# Shaping a nanobody against MESH1

The target was MESH1, a guanosine-3',5'-bis(diphosphate) 3'-pyrophosphohydrolase from Microbotryomycetes fungi. The site spanned several helices and neighboring loops, a surface mixing charged, polar and hydrophobic side chains.

Target sequence: MSLTADLPLTPITTDPSLTFQLLSTAHFAAVAHSQQRRKSPSSPAYVQHPLHVAALLASPASSLHPNPPVEVLQAAMLHDVIEDTETTVQELRERFGDVVTNIVLECSDDKSLSKEARKQAQIDHSPHKSDEAKHVKLADKLSNLTDLMSAKGRPAGWSVQRIQEYFVWSKRVTDSCKHVNPGLGEKLDEIYRSGTFELGGKTYKCHPDCE

Starting nanobody, 126 residues: QVQLVESGGGLVQAGGSLRLSCAASGRTSTILAMGWFRQAQGKEREFVATIIRDSGKTYYTNSVKGRFTISRDDATNTVYLQMNSLKPEDTAIYYCAARVVSGGPRLGQAEYYAYWGQGTQVTVSS

All structures and binding changes described here were computed, and none was measured in an experiment. Each design was made from, and compared with, the best one so far, called the incumbent. Numbering runs sequentially along each chain rather than following an antibody scheme, and mutations always refer to the nanobody.

## The CDR3 loop

G104R reduced predicted binding. The glycine had hydrogen-bonded to target D110 through its backbone, whereas the arginine variant could not be placed reliably. The loop may have needed glycine's small size or flexibility here.

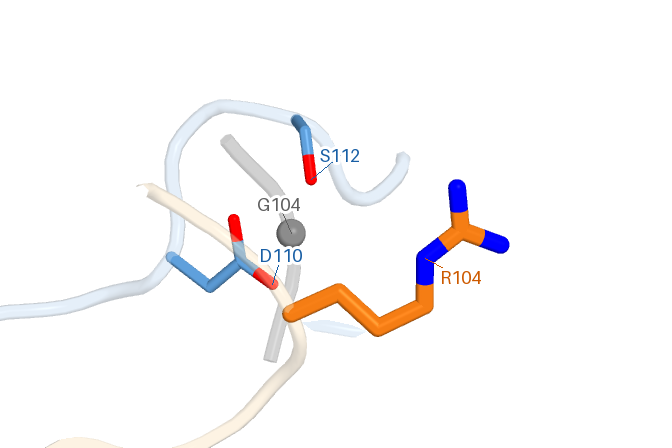
G104R near target D110 and S112, with the old side chain in gray, the new one in orange and target residues in blue. Dashes in these pictures mark polar contacts in a single prediction; a bond that most other predictions lack is treated as absent in the text.

V101F with P105Q greatly improved predicted binding. Valine had only grazed target L105 and S108, but phenylalanine lay against both and extended to D109 and D110, probably because its broad ring could cover more surface. Glutamine turned proline's packing against target S112 into a hydrogen bond. Either change could have helped, and both entered the incumbent.

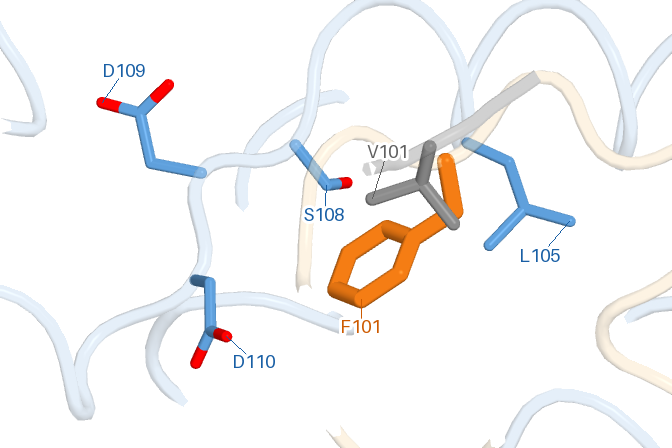
V101F beside target L105, S108, D109 and D110.

Y112A with Y113T sharply reduced predicted binding. Nanobody Y112 had rested on target V89 and L105, while the Y113 backbone hydrogen-bonded to target R93. No dependable pose emerged. Stripping a ring from a hydrophobic patch was a plausible cause, although the two mutations were not separated.

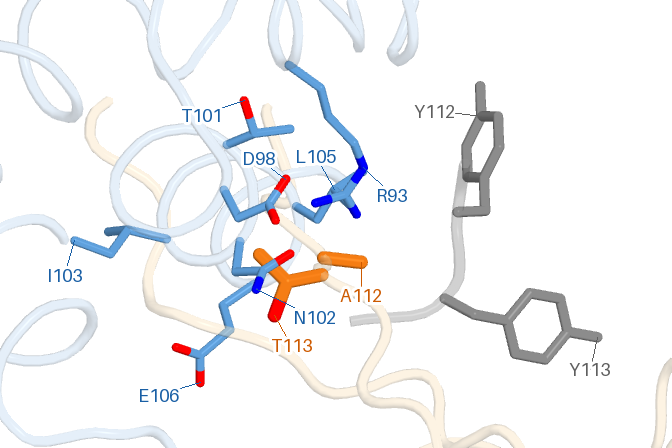
Y112A and Y113T laid onto the earlier design's pose, near target R93, N102 and L105.

## CDR1 and the base of CDR3

R27Y reduced predicted binding. This CDR1 arginine had formed a salt bridge with target E132. Tyrosine instead hydrogen-bonded to the backbone of target K129 and leaned on K129 and S130, while nanobody T30 lost touch with target S130. The new contacts apparently did not repay the lost charge pairing.

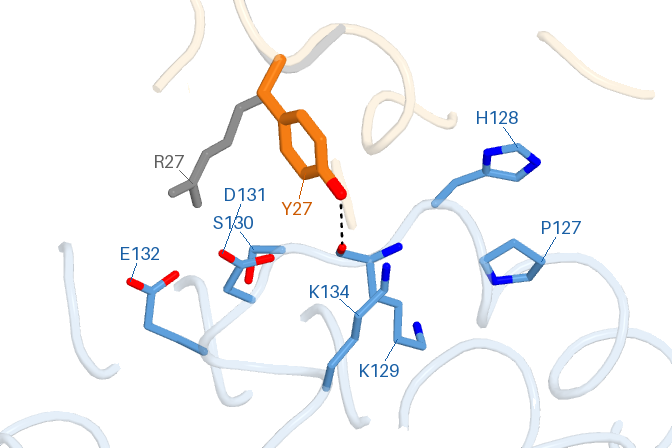
R27Y beside target K129, S130 and E132.

Combining L32V and Y112I greatly reduced predicted binding. The CDR1 leucine had touched target H125, and the tyrosine had covered target V89 and L105. The variant's placement was uncertain, perhaps because the shorter, branched replacements could not reach one or both surfaces.

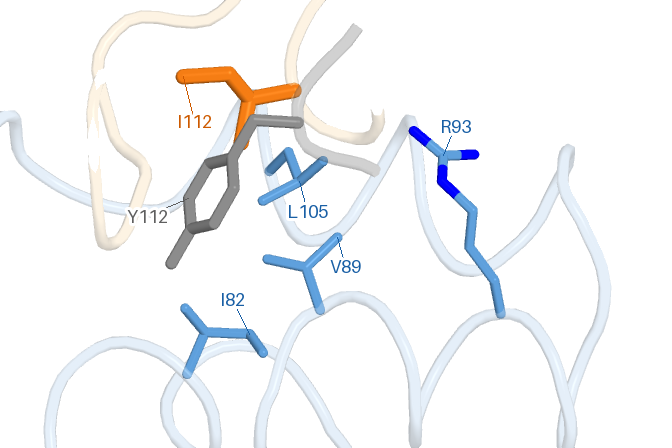
Y112I with target I82, V89, R93 and L105.

With A114I alone, predicted binding was greatly reduced. Alanine, at the base of CDR3, had sat against target N102, and isoleucine left the complex without a reliable arrangement. That suggested little room for a larger side chain.

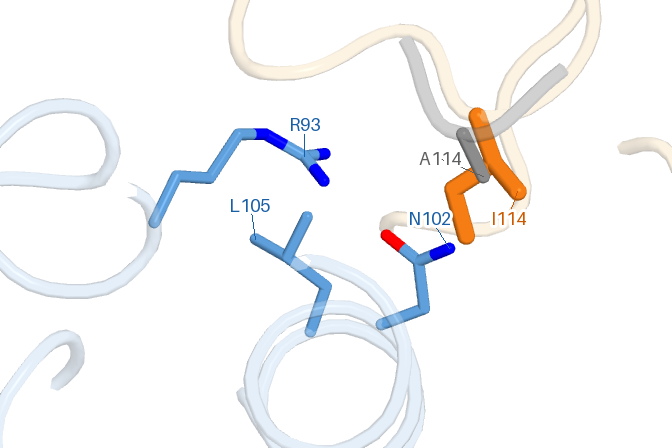
A114I near target R93, N102 and L105.

L32N plus F101L strongly reduced predicted binding. The pair put a polar amide where leucine had met target H125 and removed the ring lying across target L105 and S108 through D110. Both could have weakened packing, but there was no trustworthy pose to confirm it.

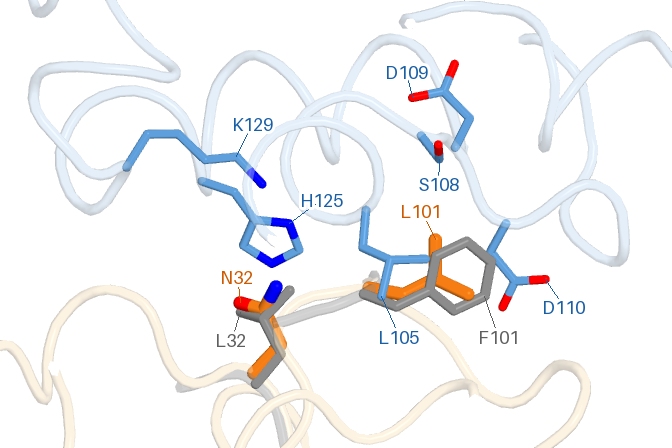
F101L and L32N with target L105, D110 and H125.

Pairing L32S with A114W also reduced predicted binding by a wide margin, and the binding geometry was unresolved. Serine offered less surface than leucine to target H125, while tryptophan was far bulkier than the alanine beside target N102. Crowding would fit the A114I result, though the serine may have contributed.

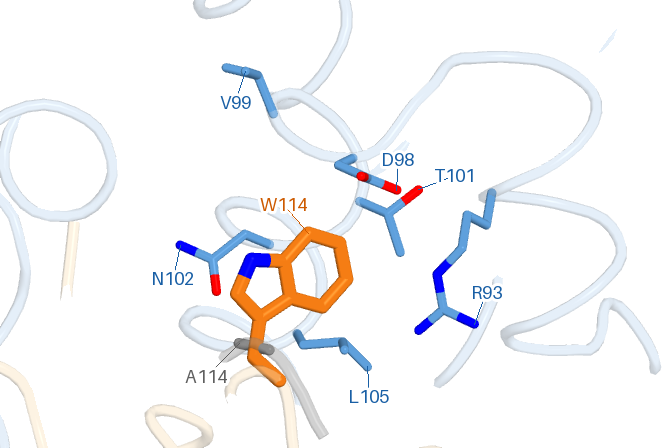
A114W near target R93, D98, N102 and L105.

## Along the target's helices

E111P improved predicted binding and joined the incumbent. The contacts did not explain why: both residues lay against target V89 and Q90 and made a backbone hydrogen bond to target R93. Proline restricts the backbone, so it may have held this part of CDR3 in a suitable shape.

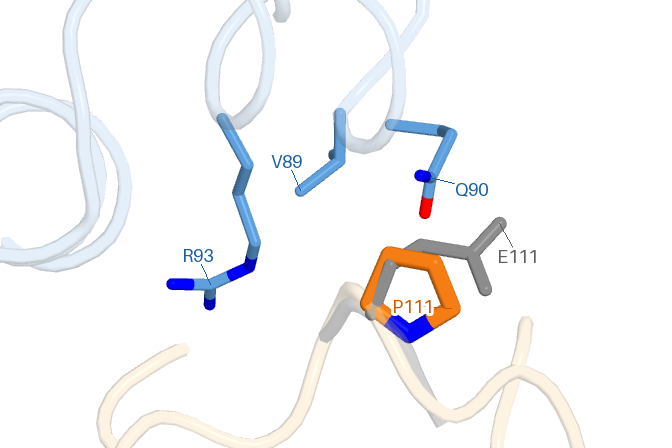
E111P beside target V89, Q90 and R93.

A design carrying S29N, G103Y, P111Q and Y113W had greatly reduced predicted binding. Asparagine kept serine's hydrogen bond to the target H128 backbone but lost the packing there. Tyrosine reached target H125, whereas glycine had only brushed target D110. Glutamine gave up proline's contact with target Q90, although nanobody positions 111 and 113 both kept their backbone bonds to target R93. No single mutation could be blamed.

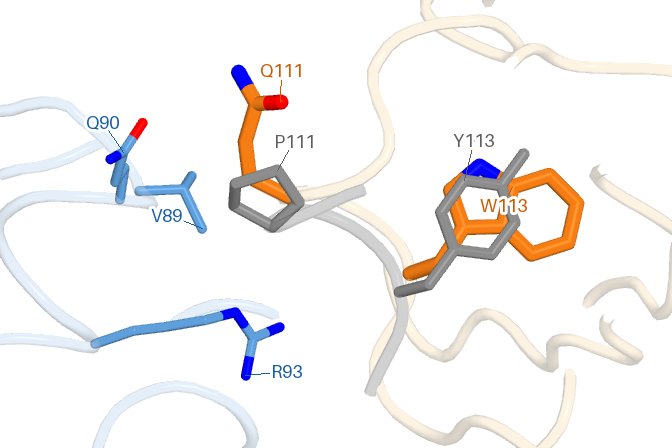
P111Q and Y113W with target V89, Q90 and R93.

## Around target L105 and H125

Together, L32F and F101V greatly reduced predicted binding. One placed a ring where leucine had met target H125, and the other removed the ring spanning target L105 and the adjacent loop. Lost coverage of that loop was a possible cause, but the variant had no well-defined position on the target.

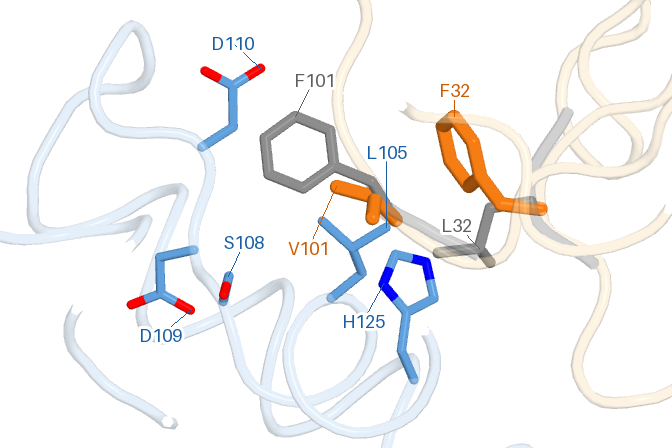
F101V and L32F near target L105, D110 and H125.

After T30I and V100F, predicted binding was much reduced. Nanobody position 30 shifted from target K129 and S130 to H128 and K129. Phenylalanine kept valine's contact with target E106 and added N102 and L105. Elsewhere, nanobody G103 gained a backbone hydrogen bond to target D110, while nanobody S29 lost its bond to target H128. The added bulk may have disturbed the fit even as it created contacts.

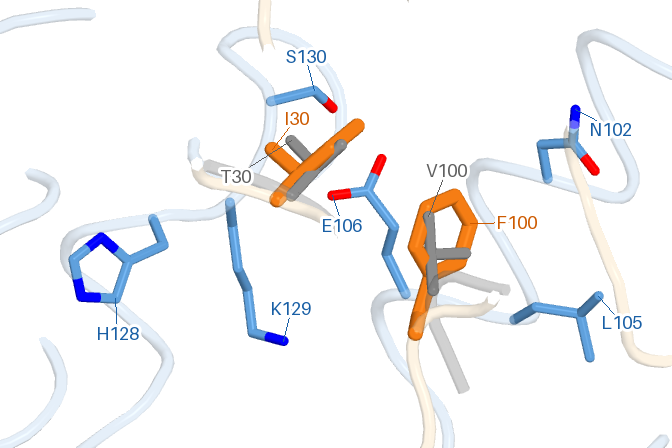
T30I and V100F with target N102, L105, E106, H128 and K129.

Y112W left predicted binding essentially unchanged. The larger ring retained target V89 and L105 and also reached I82, but nanobody F101 lost its contact with target L105. Gain and loss may have canceled out, and the incumbent kept its tyrosine.

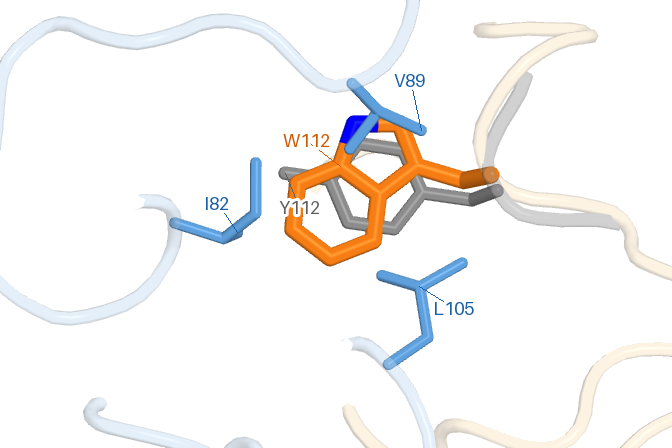
Y112W beside target I82, V89 and L105.

The reversion F101V, on its own, reduced predicted binding. Valine still touched target L105 but no longer covered S108, D109 or D110. This isolated a contribution from the phenylalanine and supported the idea that its reach along the target loop mattered.

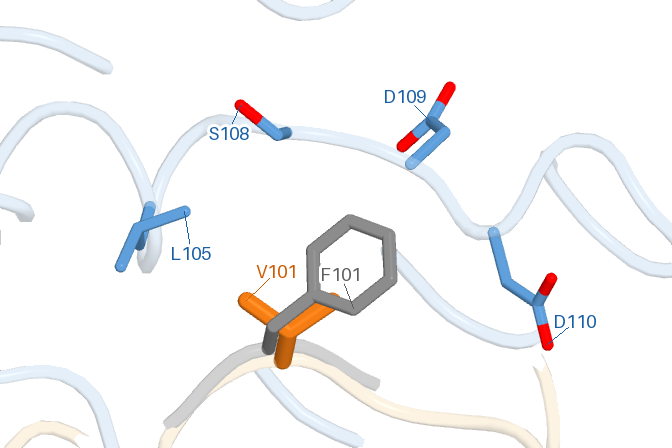
F101V with target L105, S108, D109 and D110.

V100N with P111E reduced predicted binding severely. Valine had rested against target E106, and proline against target V89 and Q90, but the variant gave no convincing pose. Glutamate had already fared worse than proline, and the polar asparagine may have added a packing penalty.

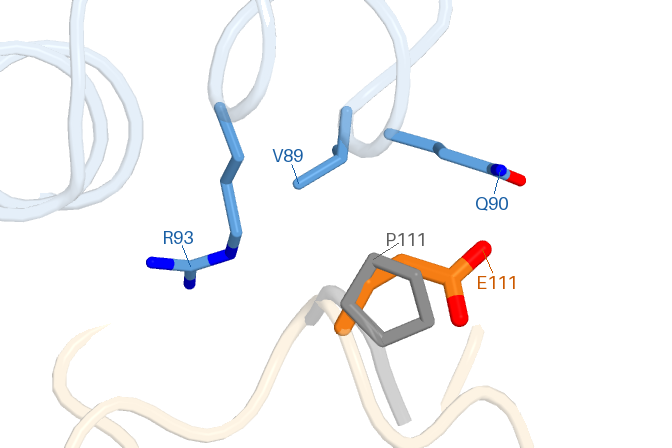
P111E near target V89, Q90 and R93.

## The CDR3 tip and its neighbors

Combining F101L, S102R, P111K and Y112F greatly reduced predicted binding and left the pose in doubt. The mutations altered three side chains that had packed along target V89, Q90, L105 and the D110 loop. They also put a long, charged arginine where serine had skimmed target S108, D110 and H125. Lost packing, crowding or added charge could each have mattered.

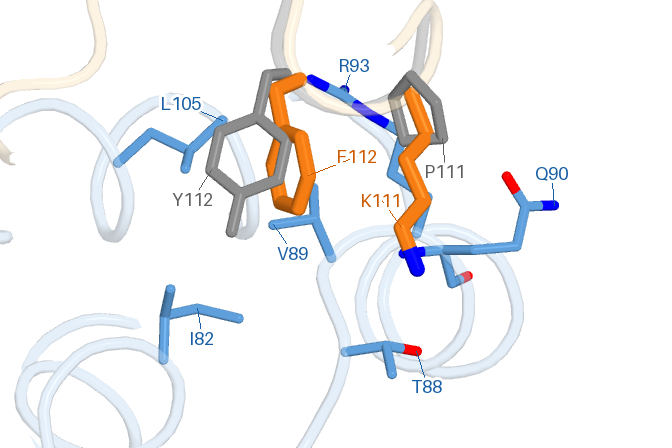
P111K and Y112F laid onto the earlier design's pose, near target V89, Q90, R93 and L105.

By itself, G103Y reduced predicted binding. Tyrosine pressed against target D110, which glycine had scarcely reached. In CDR1, however, S29 lost its hydrogen bond and packing with target H128, and T30 lost target K129. Accommodating the ring may have shifted the nanobody at CDR1's expense.

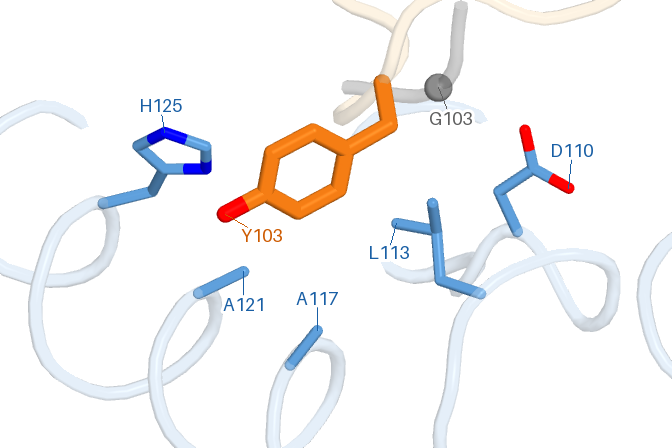
G103Y among target D110, L113, A117, A121 and H125.

Combining L32Y, S55D, S102A and Y112W improved predicted binding, and all four entered the incumbent. Tyrosine kept leucine's contact with target H125, and alanine settled against that histidine, which serine had only grazed. Tryptophan again added target I82 to V89 and L105. Position 55 in CDR2 made no steady contact before or after, while nanobody S29 and T30 lost packing against target H128 and K129, respectively. Since Y112W alone had been neutral, a better fit around the histidine was a plausible but unproven explanation.

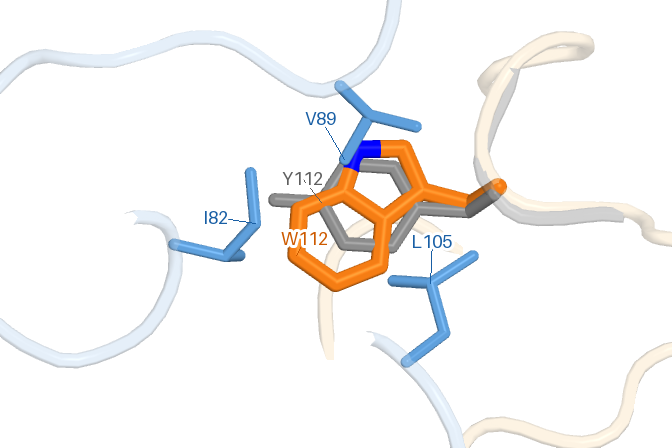
Y112W with target I82, V89 and L105.

## What the MESH1 surface asks of a binder

That design was the best overall, with greatly improved predicted binding over the start. It carried L32Y, S55D, V101F, S102A, P105Q, E111P and Y112W.

Final sequence: QVQLVESGGGLVQAGGSLRLSCAASGRTSTIYAMGWFRQAQGKEREFVATIIRDDGKTYYTNSVKGRFTISRDDATNTVYLQMNSLKPEDTAIYYCAARVFAGGQRLGQAPWYAYWGQGTQVTVSS

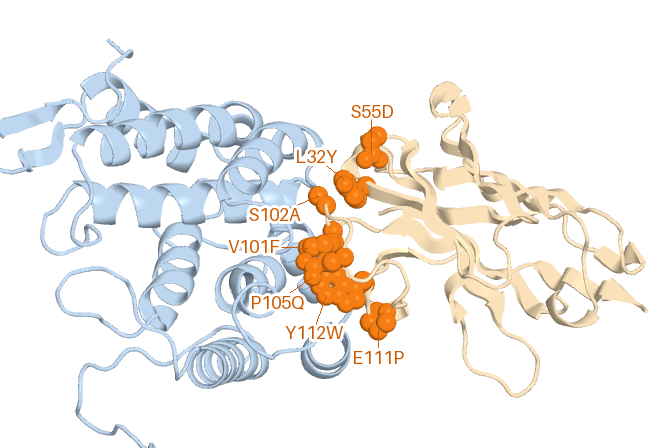
The whole final complex, with the target in pale blue, the nanobody in pale orange and side chains that differ from the start as orange spheres.

The predictions favored an interface carried largely by CDR3. Single mutations supported phenylalanine at nanobody position 101, across target L105 and S108 through D110, and proline at 111, against target V89 and Q90. At 112, either tyrosine or tryptophan suited the hydrophobic patch formed by target V89 and L105. Around target H125, the best design used Y32, A102 and a hydrogen bond from D54, though their separate contributions were unknown.

Polar contacts framed this packing. Arginine at nanobody position 27, paired with target E132, was favored over tyrosine. In the final model, the backbones of nanobody P111 and Y113 hydrogen-bonded to target R93, while nanobody G104 and Q105 bonded to target D110.

The predictions also favored keeping nanobody G103, G104 and A114 small, and disfavored designs that removed the ring at 101 or 112. Replacing V100 fared poorly too, though it was only tried alongside other mutations. Extra bulk was best avoided where it gained a local contact at the cost of an existing hydrogen bond or salt bridge.